The target was an OmpA-like domain-containing protein from Polyangiaceae, possibly represented here by a single domain. Its binding site consisted mainly of a long, largely nonpolar loop and the face of an adjacent helix.

Target sequence: MRVNRAIWLVVMGGLAAGCGSAKVETTAAMTAQPPPPPPPPPQPAAPADAVIEGDRIKIARPIFYDLDKDEIRPESFPVLDAVANILRTHPEIIALTVEGHTDNQGSVEHNIKLSERRANAVVRYLVQRGVTTPMTAPGYGAAAPVCFTNDEGCRAMNRRVEFRIKTAK

Starting minibinder, 85 residues: SPEEMLEQMKEWVEFLEEALEEGFFEDEQLKNVLETVKKLKEIFLAIYDTESEETLKASYEKIINEFEKLAEKIEKAIEEREAAQ

The two are predicted to dock like this:
Amino acid sequence: MRVNRAIWLVVMGGLAAGCGSAKVETTAAMTAQPPPPPPPPPQPAAPADAVIEGDRIKIARPIFYDLDKDEIRPESFPVLDAVANILRTHPEIIALTVEGHTDNQGSVEHNIKLSERRANAVVRYLVQRGVTTPMTAPGYGAAAPVCFTNDEGCRAMNRRVEFRIKTAK
Amino acid sequence: SPEEMLEQMKEWVEFLEEALEEGFFEDEQLKNVLETVKKLKEIFLAIYDTESEETLKASYEKIINEFEKLAEKIEKAIEEREAAQ
Repeated sequence: MRVNRAIWLVVMGGLAAGCGSAKVETTAAMTAQPPPPPPPPPQPAAPADAVIEGDRIKIARPIFYDLDKDEIRPESFPVLDAVANILRTHPEIIALTVEGHTDNQGSVEHNIKLSERRANAVVRYLVQRGVTTPMTAPGYGAAAPVCFTNDEGCRAMNRRVEFRIKTAK
Repeated sequence: SPEEMLEQMKEWVEFLEEALEEGFFEDEQLKNVLETVKKLKEIFLAIYDTESEETLKASYEKIINEFEKLAEKIEKAIEEREAAQ
């Protein structure tokens, strides 16, 4: 599962007088690796907003949007900042899938597209917060519910974003 | 109520069939949706096994059969995509 390689391959090709005798087994590591990134900044004291559980990052509160909108409401920023912090401080996480979901109201196409746009909004927010982990943002619409009763509490549980991770071994 | 739950499951099956027909799901999504269908089938089998009212029991059996058909359709779609790669 290697999704984030090669980004730095590009740079030196044109100029390098090359030289050297670098040894290699390397995997393309000949392109002189960039210096390690600085340590992430100290994190706020709200680790309960997001935790790693198995192959997921579980969030303590849902991501809120206005009706039929894909603009993240500000009260969800702390939860997303906690997710961003986990991703920045756990380099073993090599990919994130942000899964969008709706309740069962509305057409199939509308719900698939809305859930995809909402998941993409989350990806954009995480990028703005310094996350460099490769991310995808599939929309499921109502195809993968977690609650199956016909009431508003259940619909609210289904209107969600989930965070699935892949970890390097 | 049982009737409302069964109606919601029928609507869910219709949603999923339309989404599959329109090709909205990528390979990883198909696998996750299949897992959801299988979990629902197991839940409804448990409900079916404990239900004694004949009309409800027949309704649960009908929706369980719809879940089986759906799972087979999804499994076939996954196999076809893997064979094409």

All complexes were modelled, and all binding outcomes were predicted from those models rather than measured.

In the starting design, binder helix 1 laid W12, F15 and L16 along target loop residues G141 to P145, while F24 and F25, in the binder's connecting loop, covered target I112. From helix 2, Q29, N32 and V33 gathered around target Y140. Each mutant was made from and compared with the reference, the best design up to that point.

Carrying N32→E and V33→D, the binder was predicted to bind far worse than the reference. Both original residues lay against target Y140, and N32 also hydrogen-bonded to it. The mutant could not be placed reliably, possibly because carboxylates are costly to bury beside an aromatic ring. Neither change was kept.

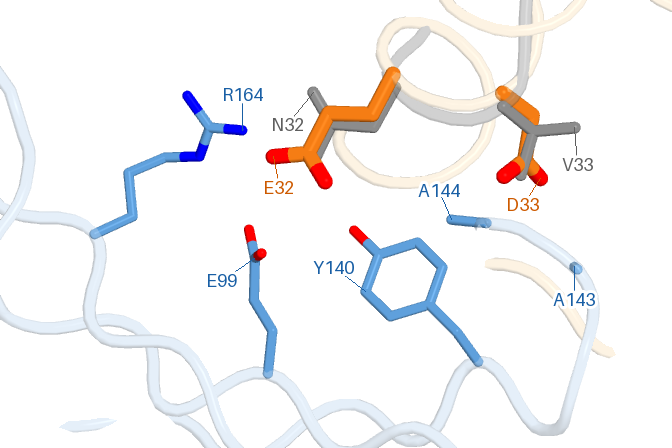
N32→E and V33→D overlaid on the reference pose near target E99, Y140 and R164, with old side chains gray, new ones orange and target residues blue. In every panel, a dashed line is a polar contact in that particular model; the description keeps to bonds found in a majority of the models.

With Q29→E and N32→E introduced, predicted affinity fell sharply, and the pair was dropped. Binder Q29 had rested on target P138 and Y140 and hydrogen-bonded to the G139 backbone. No dependable complex emerged. Glutamate lacks the amide's hydrogen-bond donor, which may have mattered at either position.

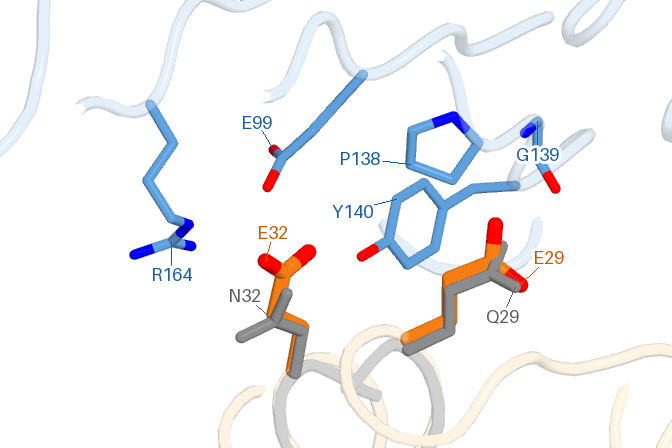
Q29→E and N32→E overlaid on the reference pose beside target P138, G139 and Y140.

A19→Q together with Q29→E was predicted to give a much poorer binder and was also discarded. Binder A19, in helix 1, had only grazed target V108. The mutant's placement was uncertain, so added bulk at position 19 could not be separated from the loss of the amide facing target G139.

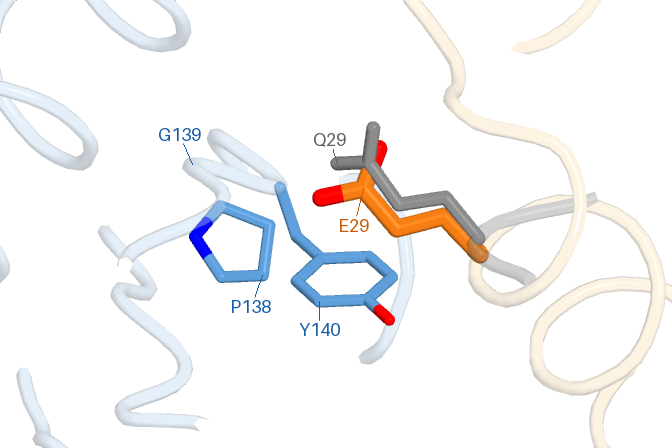
Q29→E superimposed on the reference pose with target P138, G139 and Y140.

Carrying F25→N and N32→H, the binder fell far below the reference in predicted binding and was set aside. F25 had covered target I112 and A143, a nonpolar patch that a small amide would be expected to suit poorly. Histidine may also have disturbed the bond to target Y140, but the model settled on no clear arrangement.

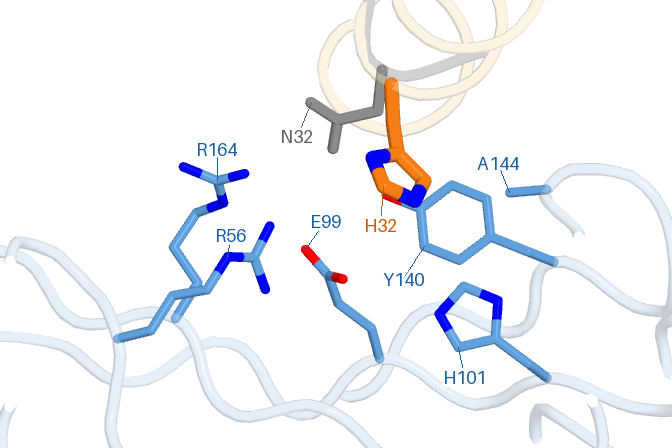
N32→H with target E99, Y140, A144 and R164.

With E11→L and A19→M introduced in helix 1, computed affinity dropped steeply, and the reference stood. The original residues only brushed target N104 and V108, respectively, and the mutant had no trustworthy binding mode. Such light contacts did not explain the loss, although methionine may have lacked room.

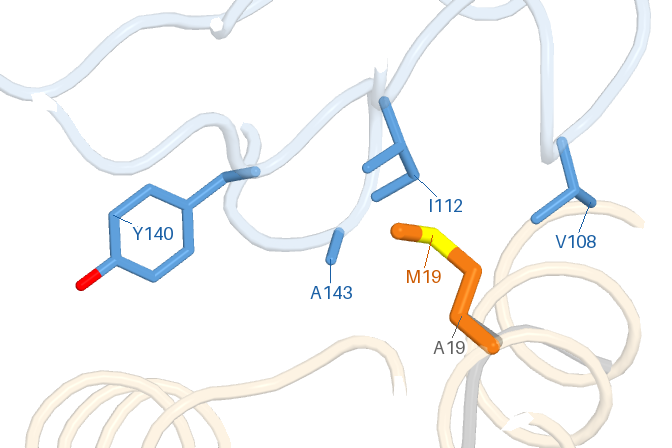
A19→M overlaid on the reference pose near target V108, I112, Y140 and A143.

Q29→E combined with N32→D gave a binder expected to be much weaker, and neither was retained. Acids again replaced the amides that bonded to target G139 and Y140, and again the complex was poorly defined. Every mutant containing Q29→E had now behaved this way, casting suspicion on that change without isolating it.

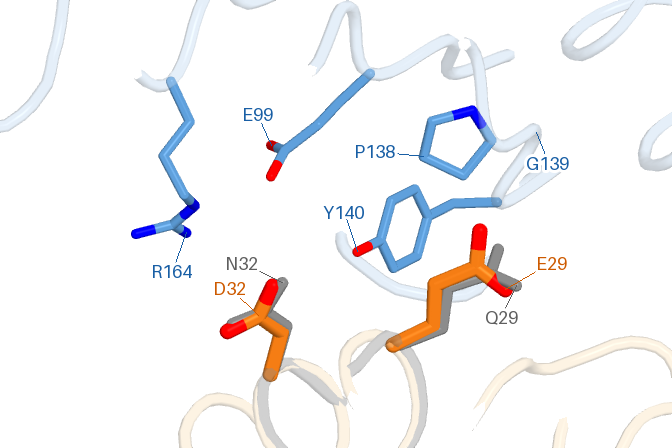
Q29→E and N32→D superimposed on the reference pose with target E99, G139, Y140 and R164.

Carrying L16→F and A19→V, the binder was modelled as binding far worse, and both changes were rejected. F16 still met target A143, and V19 lightly touched V108 and I112, but the binder shifted. Its W12 and F67 reached target F148, while F15 lost N111, I112 and G141. The larger side chains may have levered helix 1 away from the target helix.

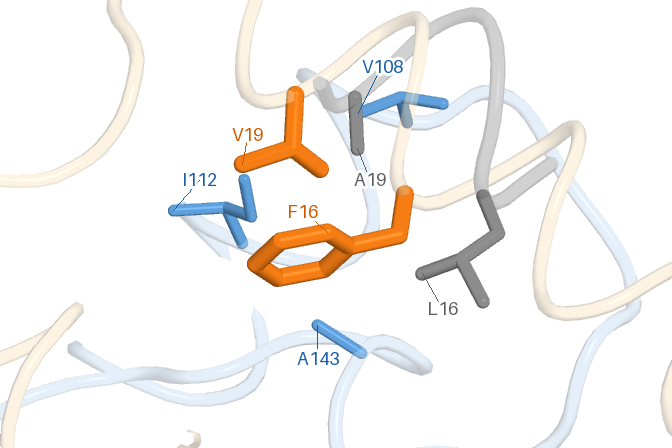
L16→F and A19→V with target V108, I112 and A143.

With Q29→L and N32→H introduced, predicted affinity fell heavily, leaving the reference in place. L29 kept target Y140 but lost P138 and the G139 backbone bond, which its side chain cannot form. H32 left Y140 and only skimmed A144. In the shifted complex, binder V33 also lost Y140, suggesting that the amides had helped position helix 2.

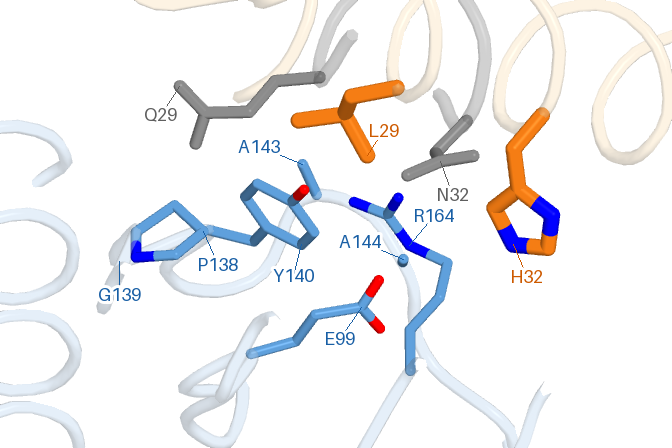
Q29→L and N32→H near target P138, G139, Y140 and A144.

Q8→N with V33→I was predicted to give a better binder, which became the reference. In helix 1, the shorter N8 retained target N150 and added hydrogen bonds to N104 and the F148 backbone. I33, one carbon larger than valine, spanned target Y140 and A143, and binder F25 also reached Y140. Either the polar bonds or the fuller packing could have been responsible.

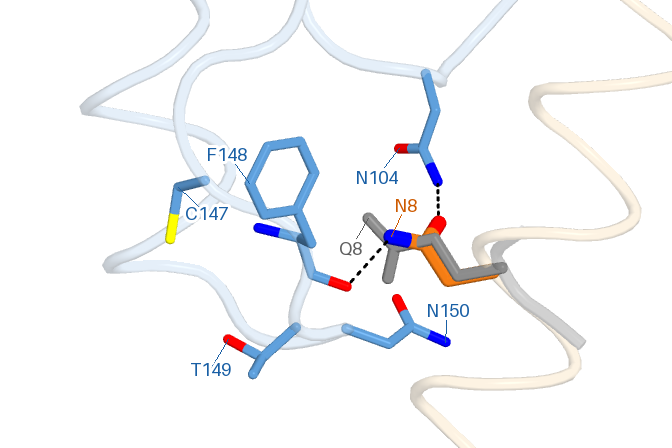
Q8→N with target N104, F148, T149 and N150.

Carrying E28→M and N32→D, the binder was predicted to bind about as well as the reference, which was retained. In helix 2, M28 exchanged glancing contacts with target Y140 and R164 for packing against T97. D32 kept the Y140 bond and formed a salt bridge with R164, but lay near the negatively charged E99. These effects may have cancelled, alongside some packing lost by binder N8 and I33.

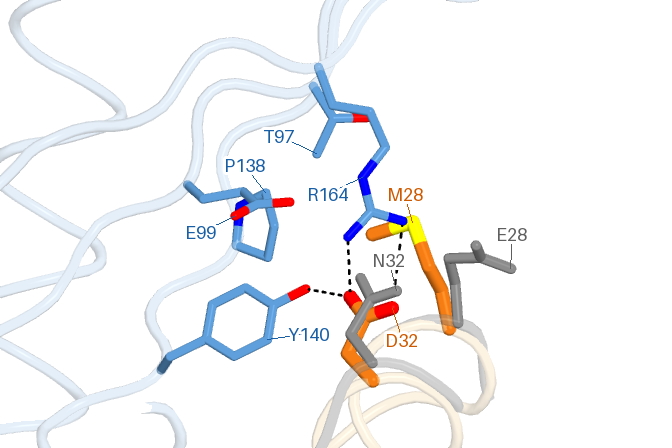
E28→M and N32→D with target T97, E99, Y140 and R164.

With K10→E and F24→L introduced, modelled affinity fell, and the pair was not kept. Binder position 10 made no persistent contact in either form. F24 had spread over target V108, E109 and I112, whereas leucine reached only I112, so reduced coverage of the target helix was the likelier cause.

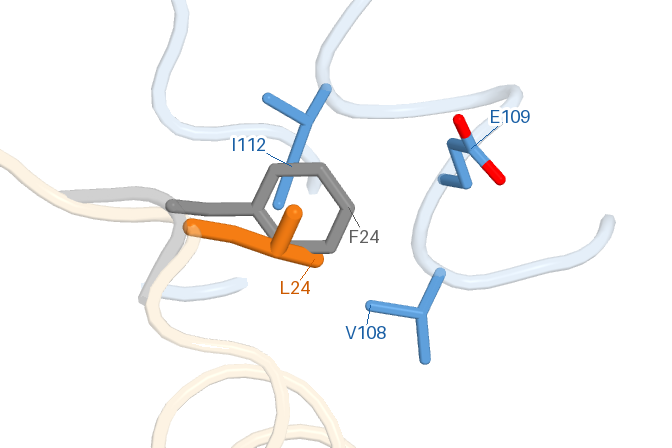
F24→L beside target V108, E109 and I112.

N8→L paired with E28→Y gave a far weaker binder by prediction and was discarded. L8 lay against target T149 and N150 but could not reproduce the hydrogen bonds to N104 and F148. Binder W12 also lost a bond to the target A142 backbone. The new contact between Y28 and target P138 apparently did not compensate.

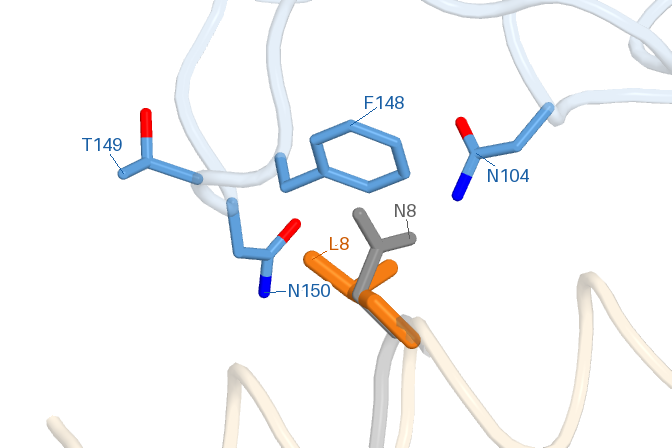
N8→L with target N104, F148, T149 and N150.

Carrying W12→Y and I33→M, the binder was computed to bind much worse, so the reference remained. W12 had bonded to the backbone of target A142 and A143; Y12 kept only the A143 bond, though it still lay on P145. M33 held A143 but lost Y140. The smaller ring, the more flexible methionine or both may have fitted the loop less closely.

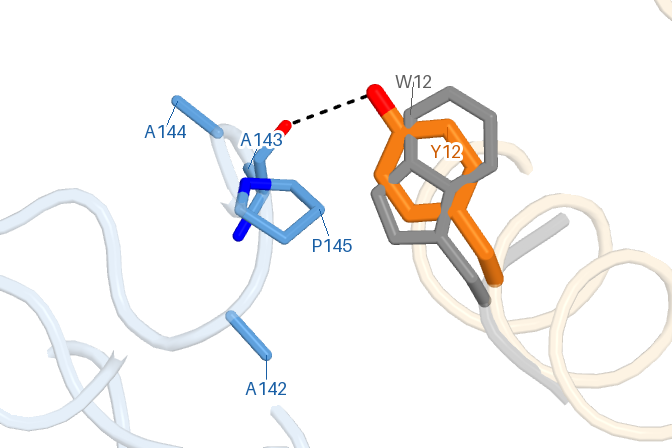
W12→Y against target A142, A143, A144 and P145.

With E18→Q and Q29→I introduced, expected affinity dropped sharply, and neither change was adopted. Q18 met target V108 as glutamate had. I29 preserved packing against P138 and Y140 but gave up the G139 backbone bond, suggesting that nonpolar contact alone was insufficient there. Farther away, binder N8 and W12 lost their bonds to target N104 and A142.

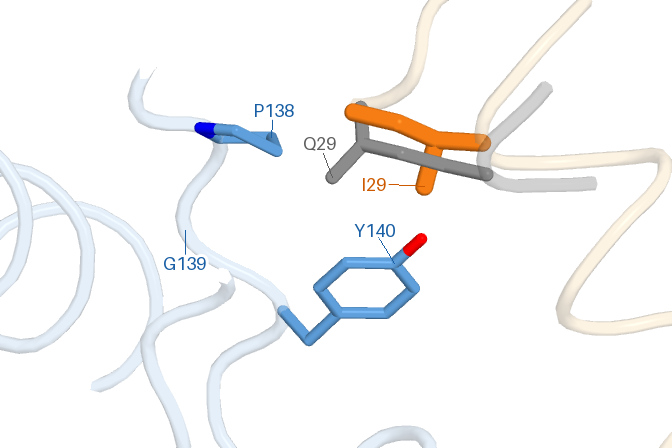
Q29→I with target P138, G139 and Y140.

M5→L with M9→F was predicted to make a much worse binder and was set aside. Binder M9 had rested on target F148, which M5 scarcely reached; now L5, F9 and W12 all pressed against it. Meanwhile, N8 lost its hold on target N104 and N150, so crowding around the ring may have displaced this end of helix 1.

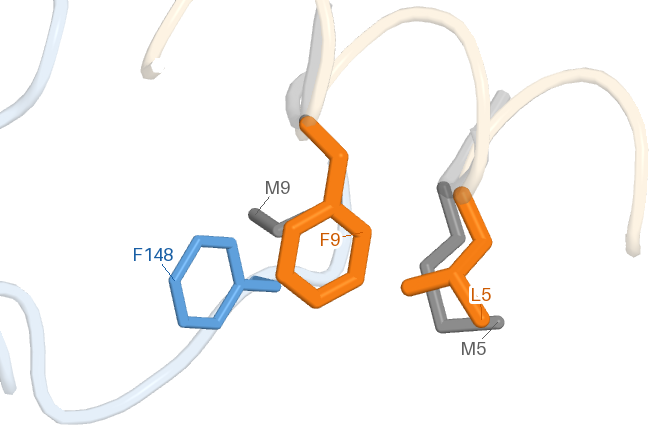
M5→L and M9→F around target F148.

Carrying N8→Q and T36→L, the binder was predicted to bind better and became the reference. The restored Q8 bonded to target N104 and lay against F148 and N150, without the F148 backbone bond. In helix 2, L36 met target A144 as threonine had, offering that methyl group a larger, wholly nonpolar partner, which plausibly helped. The binder also shifted, its W12 gaining target F148 and losing the A142 bond.

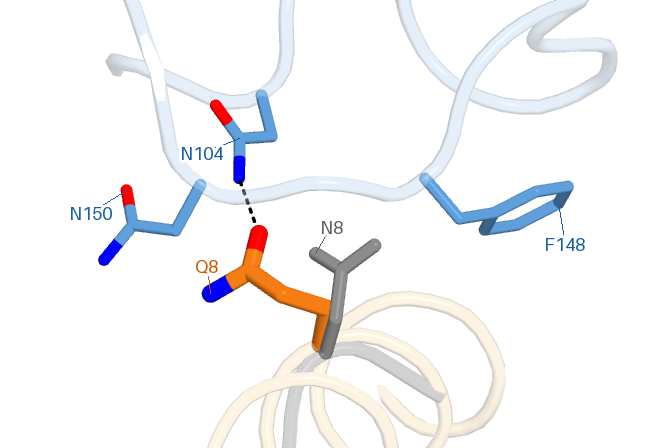
N8→Q near target N104, F148 and N150, with the earlier binder overlaid on the new pose.

With F15→I and Q29→M introduced, computed affinity fell, and both were dropped. F15 had bridged the target helix and loop; the smaller isoleucine retained V108 and A142 but lost I112, G141 and A143. M29 stayed on target P138 and Y140 without bonding to G139. Either loss could have accounted for the decline.

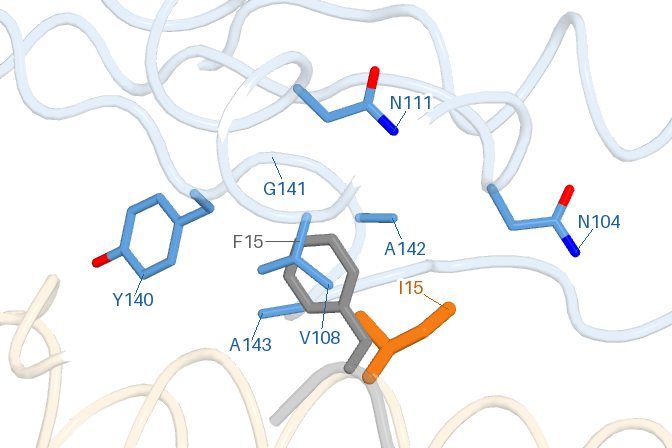
F15→I with target V108, G141, A142 and A143.

L40→Y together with F44→V, both in helix 2, gave a binder predicted to be stronger, and both were kept. Y40 maintained the contact with target F148 and added a hydrogen bond to the P145 backbone, as its hydroxyl allows. Binder E11 also gained a bond to target N104. Position 44 had no lasting target contact before or after, making tyrosine the more plausible contributor, although it was not tested alone.

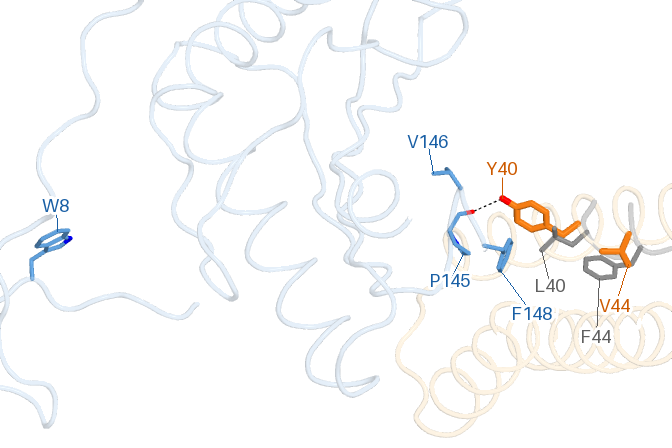
L40→Y and F44→V with target P145, V146 and F148.

This mutant was the best design overall, with a confidently modelled interface and far better predicted binding than the start. It carried V33→I, T36→L, L40→Y and F44→V, position 8 having returned to glutamine.

Final sequence: SPEEMLEQMKEWVEFLEEALEEGFFEDEQLKNILELVKKYKEIVLAIYDTESEETLKASYEKIINEFEKLAEKIEKAIEEREAAQ

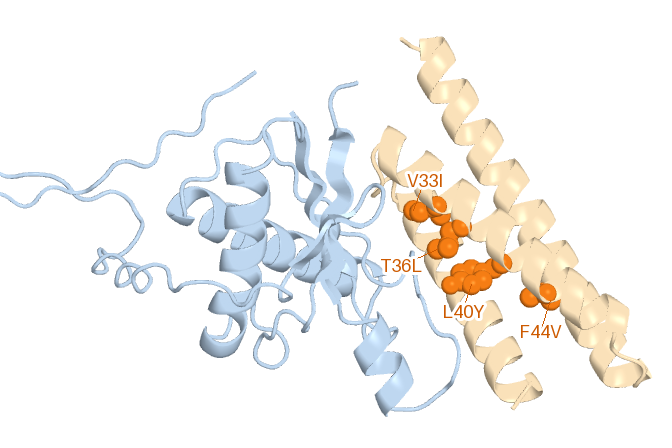
The final complex, with the target pale blue, the binder pale orange and side chains that differ from the start shown as orange spheres.

Because changes came in pairs, preferences at single positions remained inferences. The predictions favored an aromatic binder surface, with W12 on target A143, P145 and F148, F15 bridging the target helix and loop, and F24 and F25 over I112. They also favored hydrogen bonds around that surface, from an amide at binder position 8 near target N104, glutamine at 29 reaching the G139 backbone, and asparagine at 32 beside Y140, where aspartate was tolerated in one pairing. Along helix 2, they favored somewhat larger side chains against the target loop: isoleucine at 33, leucine at 36 and tyrosine at 40.

The predictions disfavored mutants that replaced binder Q29, enlarged A19, reduced the aromatic side chains at 12, 15, 24 or 25, removed the amide at 8, or placed acids at both 32 and 33. Extra packing around target F148 was not enough in itself, and the favored designs combined it with continued coverage of the target helix and hydrogen bonds to the loop backbone.